Variants of a minibinder against the nicotinamide riboside transporter PnuC

The target was PnuC from Burkholderiales, with this sequence: MSDKKPLLERLFSLENFLQLVGVVGGLWGNYLINQTNAAGFVLWLLSNTALTCLQFRTRLFGLVALHMAYVYLCFQGIASWAEKAPASLSAWVPAWLIFVSRFVA

The starting binder had 75 residues: SDHEANLAVASLLEANAADVVEKTKGDPKKKEVAELILKLAKAGKQKVKDSPDGDPAKFQKKFQEIDIGITSIAQ

Computed backbone of the complex, before any changes:
């Protein structure tokens, strides 16, 4: 007997995984922002990446455009906090990302 | 500017929430949730308009929550 899962079940598992990453990354990012920890912006970048992948797979292209604006706001947030709240820049925020954020914003 | 970026995101959230309300009209429970999300998106947009020098991180927290809701319902 075959133990192989149907292709449809595999597709639902991947989409659920992307949604889970998006939800957990988004909510954990919210928690870190509430703690004045700039790593929350890094989690939001991850969350937005996962959600964008999901939206391409489900043809929600209006939401894809939204996420381009989200990425810009994350860069603005990192640049703003690097200036106004430098203690918020935990070890989880790479120096190259801080540089890119200041250049873009 | 930060304000213009926040307003653009809030407008996109509202537009996508409105689209989901239309797409869910065949399922009364989903439509009811979608209409709640649309109301939240409209309120969020108004808060952005009322606070032009507000902290982007505060708006992004609400935007993230609404985005998750829209994406979840639209699947």
């Amino acid at each position: 007997m075959s133990d192989k899962k149907p292709l449809l079940e595999r597709l639902f598992s991947l989409e659920n995984f992307l949604q889970l990453v998006g939800v957990v990354g988004g909510l954990w990012g919210n928690y870190l922002i509430n703690q004045t920890n700039a790593a929350g912006f890094v989690l939001w970048l991850l969350s937005n990446t996962a959600l964008t992948c999901l939206q391409f797979r489900t043809r929600l292209f209006g939401l894809v455009a939204l996420h381009m604006a989200y990425v810009y706001l994350c860069f603005q947030g990192i640049a703003s906090w690097a200036e106004k709240a430098p203690a918020s820049l935990s070890a989880w925020v790479p120096a190259w990302l801080i540089f890119v954020s200041r250049f873009v914003a | 500017s930060d304000h213009e970026a926040n307003l653009a995101v809030a407008s996109l959230l509202e537009a996508n929430a409105a689209d989901v309300v239309e797409k869910t009209k065949g399922d009364p429970k989903k439509k009811e949730v979608a209409e709640l999300i649309l109301k939240l998106a409209k309120a969020g947009k108004q808060k952005v308009k009322d606070s032009p020098d507000g902290d982007p991180a505060k708006f992004q927290k609400k935007f993230q929550e609404i985005d998750i809701g829209i994406t979840s319902i639209a699947q």

The site lay almost entirely on target helices. Binder helix 1 ran along a largely hydrophobic strip from target Gly62 to Gln76. Helix 3 crossed a mixed surface, where target Trp44 and Tyr70 sat among polar residues such as Asn30, Asn34 and Ser47. All structures and outcomes here were computed, and none was measured. Each step was made on the best design so far, the incumbent.

1. Predicted engagement of the target waned with p.Lys61Ser, so the start remained the incumbent. In helix 3, Lys61 had lain against target Asn30, Ile33 and Trp44 and hydrogen-bonded to Asn34. Serine probably lacked the reach to do this, but the variant could not be placed reliably enough to tell.

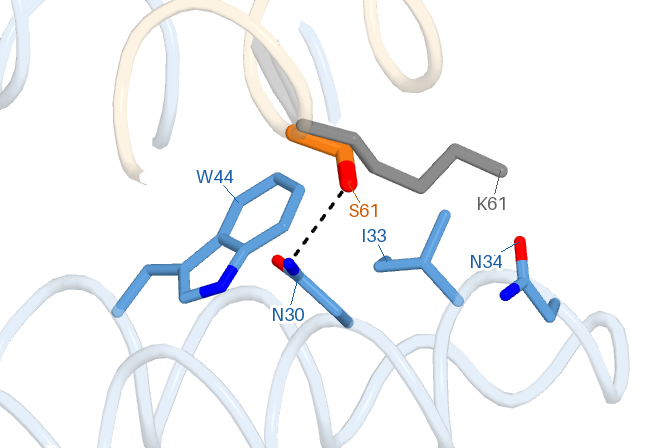
The p.Lys61Ser replacement, with the old side chain in gray, the new in orange, and target Asn30, Ile33, Asn34 and Trp44 in blue. In every panel, a dashed line is a polar contact in that particular model; only those that persist from model to model count as bonds in the text.

2. Carrying p.Ser72Leu, the binder was predicted to bind better and became the incumbent. Near the end of helix 3, a hydrogen bond to target Gln19 gave way to packing against the same residue. Binder Gln64 also gained a hydrogen bond to target Asn48, so the benefit may not have been purely local.

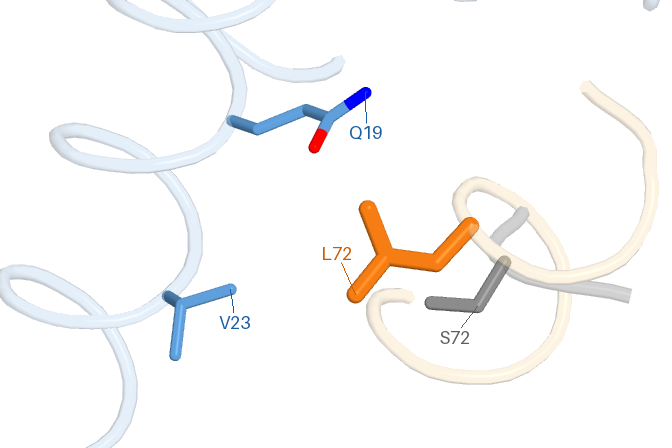
The p.Ser72Leu replacement beside target Gln19 and Val23.

3. Next to the incumbent, p.Asp67Ser + p.Leu72Ser was predicted to bind far better, and it was carried forward. Restoring Ser72 and its bond to target Gln19 left Ser67 as the only difference from the start, which isolated its benefit. Like the aspartate, this helix 3 serine bonded to target His67 and touched Tyr70, though it gave up a bond to Gln55. A small neutral hydroxyl was plausibly cheaper to bury than a carboxylate.

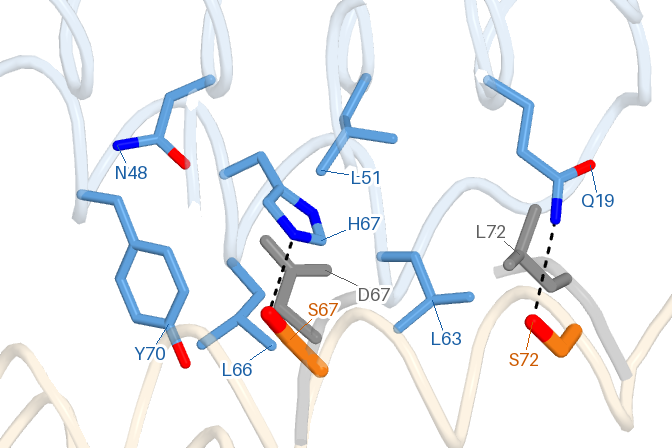
The p.Asp67Ser + p.Leu72Ser pair, with target residues including Gln19, His67 and Tyr70.

4. Modelled engagement fell sharply with p.Asp2Asn, which was set aside. At the start of helix 1, Asp2 had only grazed target Gln76 and Ser80, whereas asparagine hydrogen-bonded to Gln76. However, the binder shifted, and its Asn16 lost hydrogen bonds to the backbone of target Gly62 and Leu63, perhaps the greater cost.

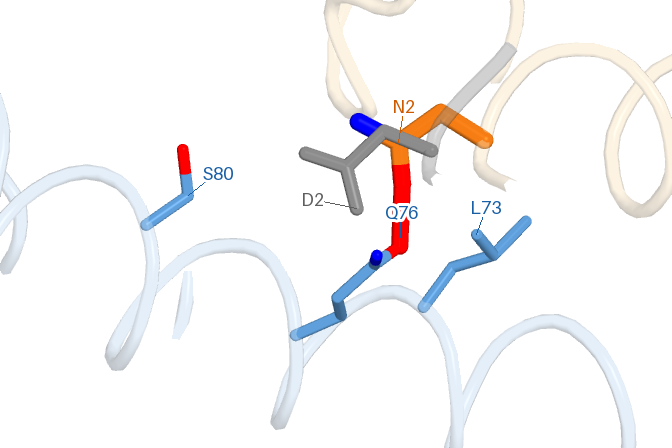
The p.Asp2Asn replacement near target Leu73, Gln76 and Ser80.

5. With p.Val9Phe + p.Leu13Ile, the binder was expected to bind far worse, and neither replacement was kept. On helix 1, Phe9 added target Leu66 and Ala69 to valine's partners, Tyr70 and Leu73, while Ile13 stayed on target Leu66. The backbone of binder Phe63 lost its hydrogen bond to target Tyr70. The new ring may have crowded this region, but the two replacements were not separated.

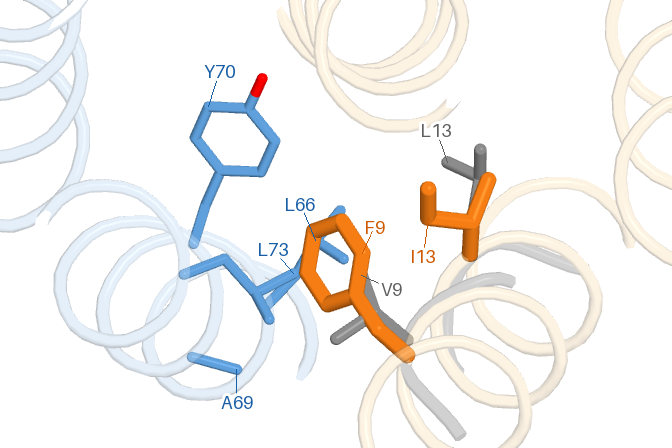
The p.Val9Phe + p.Leu13Ile pair against target Leu66, Ala69, Tyr70 and Leu73.

6. Compared with the incumbent, p.Ala5Ile bound better in the prediction and took its place. Ala5, in helix 1, had scarcely reached target Leu73 and Gln76, while isoleucine rested against Tyr72. The added hydrophobic contact probably helped, as may new hydrogen bonds from binder Asp2 to target Gln76 and from binder Gln60 to the backbone of target Tyr70.

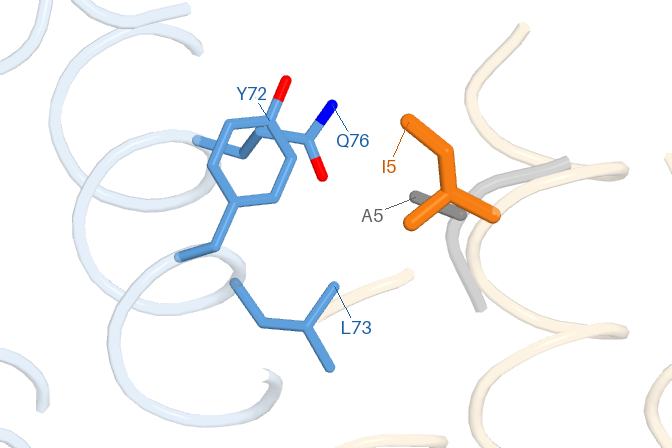
The p.Ala5Ile replacement beside target Tyr72, Leu73 and Gln76.

7. Computed engagement dropped steeply with p.Val9Ala, so valine stayed. It had packed against target Tyr70 and Leu73, whereas alanine merely brushed Leu66 and Tyr70. Binder Asn16 again lost its bonds to the target backbone. Alanine seemed too small to seat helix 1 on this hydrophobic strip.

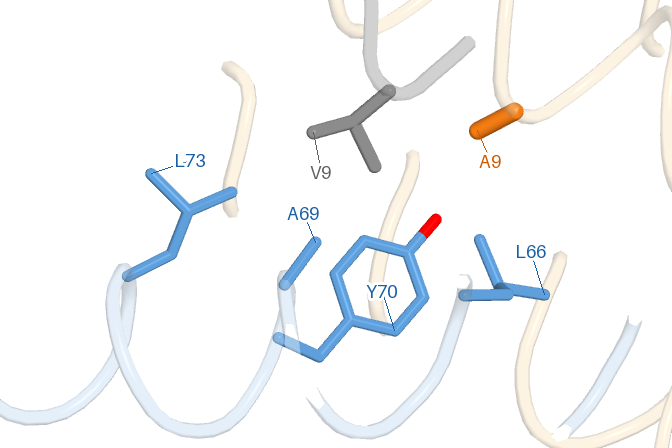
The p.Val9Ala replacement facing target Leu66, Ala69, Tyr70 and Leu73.

8. Carrying p.Leu13Val, the binder was predicted to bind far worse, and the incumbent stood. Both side chains touched target Leu66. Farther away, binder Phe63 left target Leu73 and binder Gln75 left target Leu54, but these changes did not readily explain so large a loss.

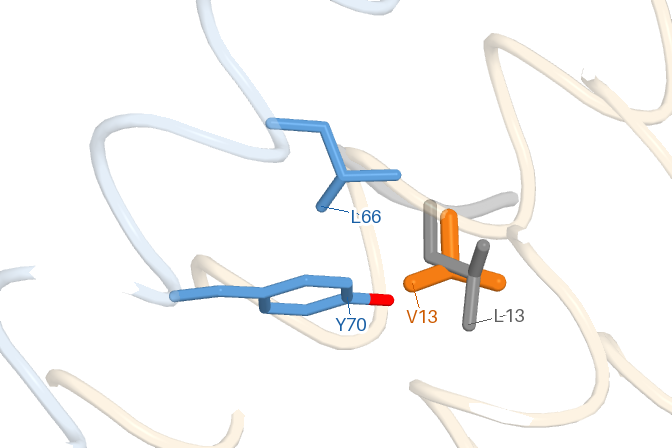
The p.Leu13Val replacement with target Leu66 and Tyr70.

9. Against the incumbent, now bearing Ile5, p.Asp2Asn again gave far worse predicted binding and was dropped. This time Asp2 had a hydrogen bond to target Gln76, which asparagine exchanged for packing on Leu73. As in step 4, binder Asn16 lost its bonds to the target backbone, suggesting a disturbance along helix 1.

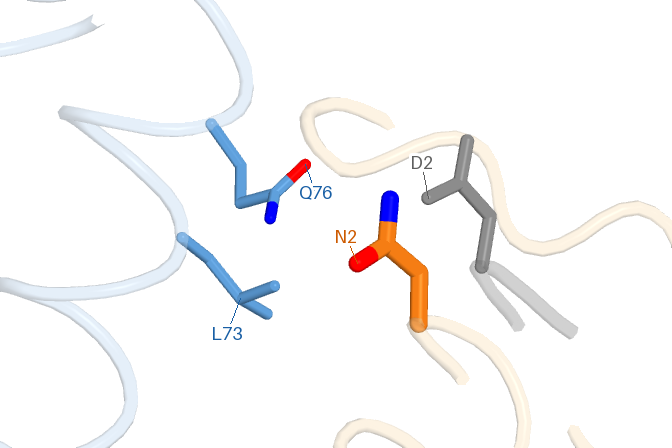
The p.Asp2Asn replacement beside target Leu73 and Gln76.

10. Predicted engagement waned greatly with p.Ala57Met, and alanine was retained. Early in helix 3, Ala57 had nestled against target Phe41 and Trp81. Methionine kept Phe41 but left Trp81 for target Ile33 and Trp44, and the hydrogen bonds gained in step 6 disappeared. The aromatic niche apparently had little room for a long side chain.

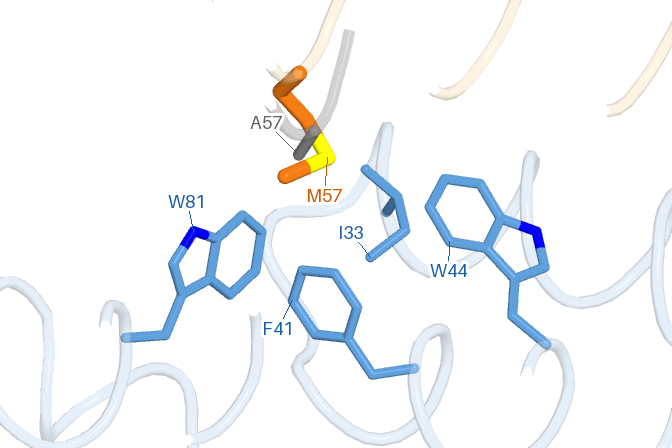
The p.Ala57Met replacement among target Ile33, Phe41, Trp44 and Trp81.

11. With p.Ile68Phe, the binder was modelled as binding far worse, leaving the incumbent in place. Ile68, in helix 3, had covered target Val23 and Leu27. The ring instead met Gly26, Leu27 and Leu51, and the backbone of binder Lys61 lost its bond to target Asn30. Both side chains are hydrophobic, so shape was the likelier problem.

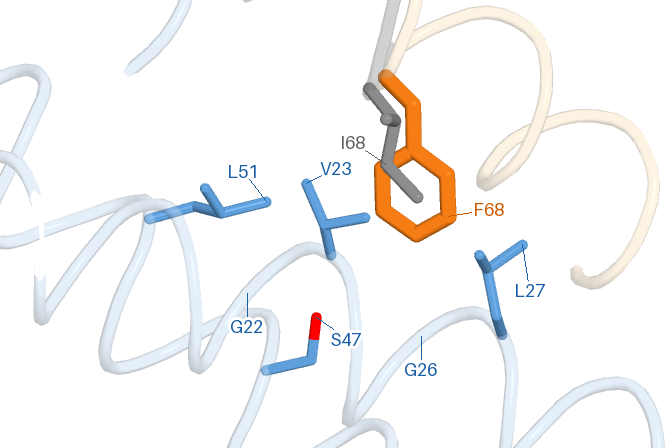
The p.Ile68Phe replacement, with target residues including Val23, Gly26, Leu27 and Leu51.

12. Next to the incumbent, p.Asp2Asn + p.Leu13Val + p.Gln64Lys + p.Glu65Pro was predicted to bind better, and all four were carried forward. In mid-helix 3, Lys64 kept glutamine's contacts with target Asn48 and Tyr70, traded Trp44 for Gly26, and added a hydrogen bond to Ser47. Pro65 gave up glutamate's bond to target Asn30, while Asn2 and Val13 still met target Gln76 and Leu66, respectively. Since those last two replacements had each done badly alone, Lys64, Pro65 or both may have compensated, but neither was tested singly.

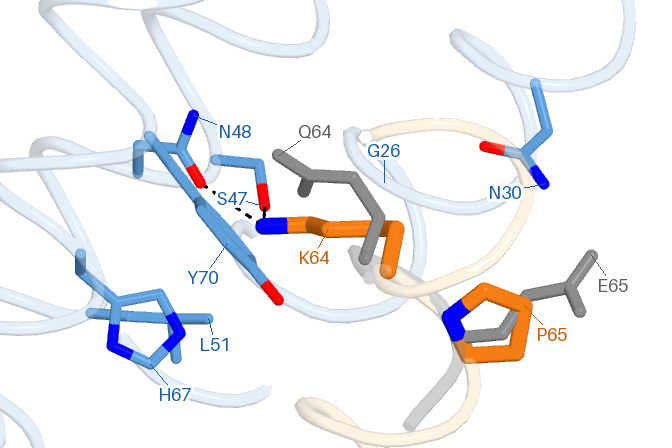
The p.Gln64Lys + p.Glu65Pro pair, with target residues including Gly26, Asn30, Ser47, Asn48 and Tyr70.

13. Modelled engagement weakened greatly with p.Ile5Ala + p.Asn16Val + p.Ala57Pro + p.Gln60Ala, and the set was discarded. Val16 still touched target Gly62 and Leu63, but its side chain could not bond to their backbone. Ala60 likewise lacked glutamine's side-chain bonds to target Asn48 and Tyr70. Ala5 touched target Tyr72, and Pro57 added target Gly77 to Phe41 and Trp81. Lost polar anchors were a plausible cause, though no single replacement could be blamed.

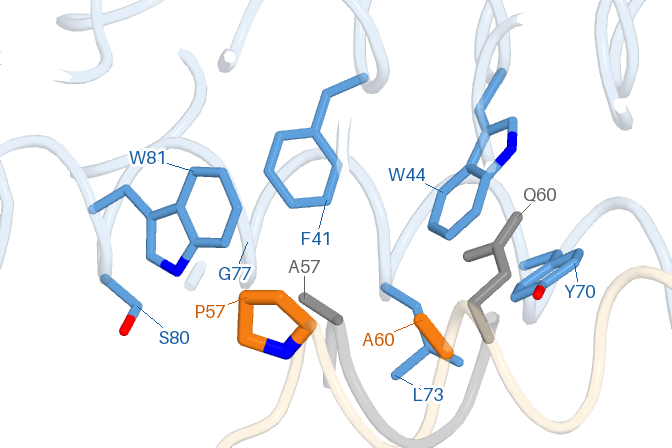
The p.Ala57Pro + p.Gln60Ala pair, with target residues including Phe41, Trp44, Tyr70 and Trp81.

14. Carrying p.Ser72Gln, the binder was expected to bind much like the incumbent, which stayed. Ser72 by now only skimmed target Gln19, and the longer glutamine formed a hydrogen bond with it. At the edge of the site, such a bond may do little more than replace one to water.

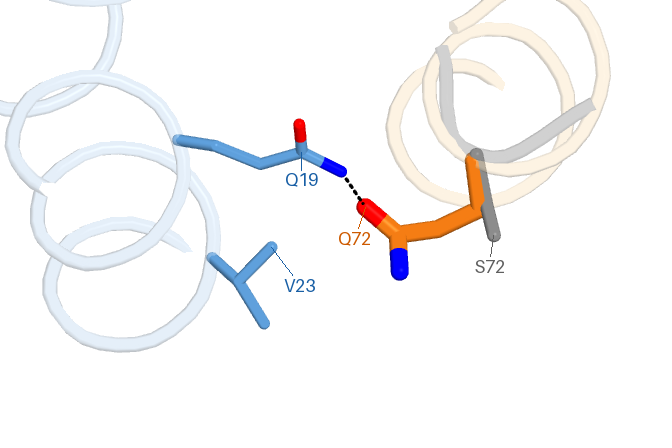
The p.Ser72Gln replacement beside target Gln19 and Val23.

15. Beside the incumbent, p.Gln60Ile bound about equally well in the prediction and was not adopted. Isoleucine gave up the hydrogen bonds to target Asn48 and the Tyr70 backbone, kept Trp44, and reached Leu73 and Cys74. Hydrophobic packing apparently made up for the polar contacts at this helix 3 position.

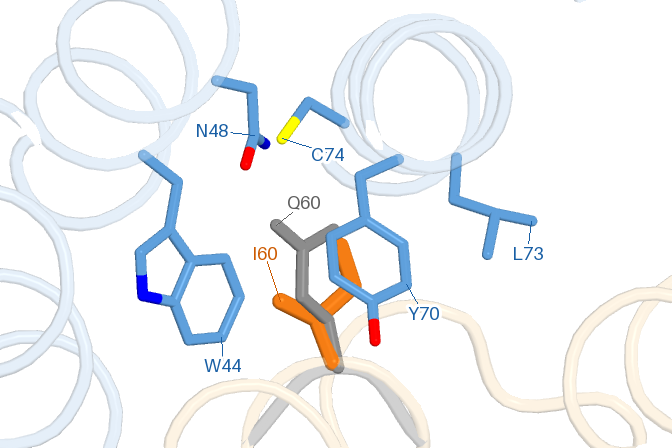
The p.Gln60Ile replacement among target Trp44, Asn48, Tyr70, Leu73 and Cys74.

16. Computed engagement persisted essentially unchanged with p.Leu12Ile, so leucine remained. This helix 1 position lost target Ala65 but held Leu66, and neighbouring binder residues picked up some packing. Either branched shape seemed acceptable.

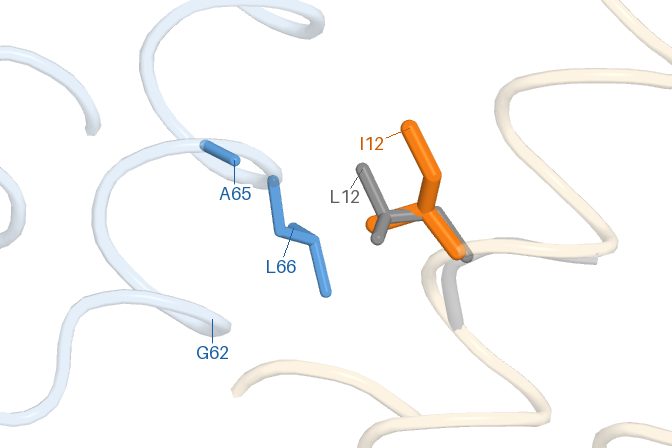
The p.Leu12Ile replacement near target Gly62, Ala65 and Leu66.

17. With p.Glu4Lys + p.Ile5Pro + p.Lys61Asn + p.Lys64Gln, the binder was predicted to bind far worse, and the incumbent held. Gln64 lacked lysine's hydrogen bonds to target Ser47 and Asn48, whereas Asn61 still engaged target Asn30, Asn34 and Trp44. Binder position 4 made no lasting contact in either form. Pro5 touched target Tyr72 and Gln76 but may have distorted helix 1, where Asn2 lost its bond to target Gln76. These effects could not be disentangled.

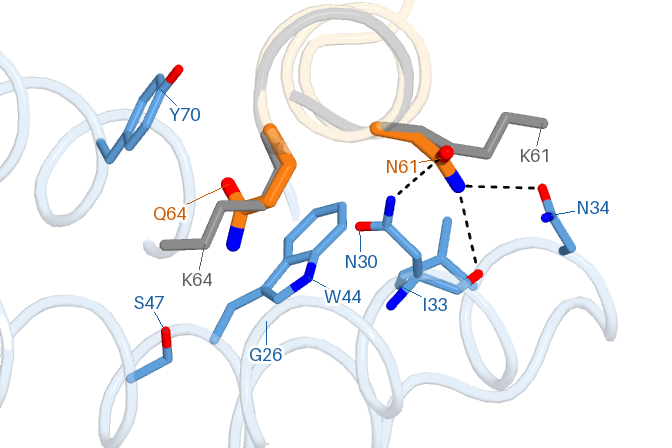
The p.Lys61Asn + p.Lys64Gln pair, with target residues including Asn30, Asn34, Trp44 and Ser47.

The best design overall came from step 12 and was predicted to bind far better than the start, with a confidently modelled interface. It carried p.Asp2Asn + p.Ala5Ile + p.Leu13Val + p.Gln64Lys + p.Glu65Pro + p.Asp67Ser.

Its sequence was: SNHEINLAVASLVEANAADVVEKTKGDPKKKEVAELILKLAKAGKQKVKDSPDGDPAKFQKKFKPISIGITSIAQ

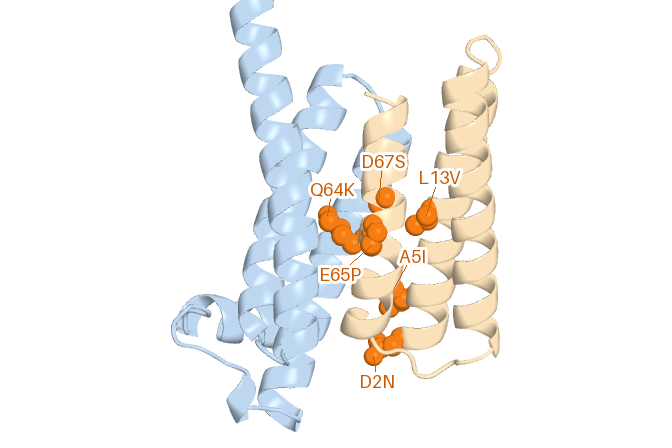
The final complex, with the target in pale blue, the binder in pale orange, and side chains differing from the start as orange spheres.

On binder helix 3, the predictions most clearly favored a small neutral serine over aspartate at position 67, beside target Tyr70. They also favored a compact residue at 57 against target Phe41 and Trp81, a polar side chain at 61 long enough to reach target Asn34, and a branched aliphatic one at 68 over target Val23 and Leu27. Lys64, bonded to target Ser47 and Asn48, was supported only in combination. Position 60 accepted glutamine or isoleucine, and position 72 tolerated both polar and hydrophobic residues.

On helix 1, the predictions favored medium-sized aliphatic side chains at 5, 9, 12 and 13 along the target's hydrophobic strip, with Asn16 bonded to the target backbone. They argued against extra bulk at binder positions 57 and 68, against cutting 9 to alanine or 61 to serine, and against introducing Asn2 or Val13 alone. A new local contact often failed to pay when hydrogen bonds elsewhere were lost.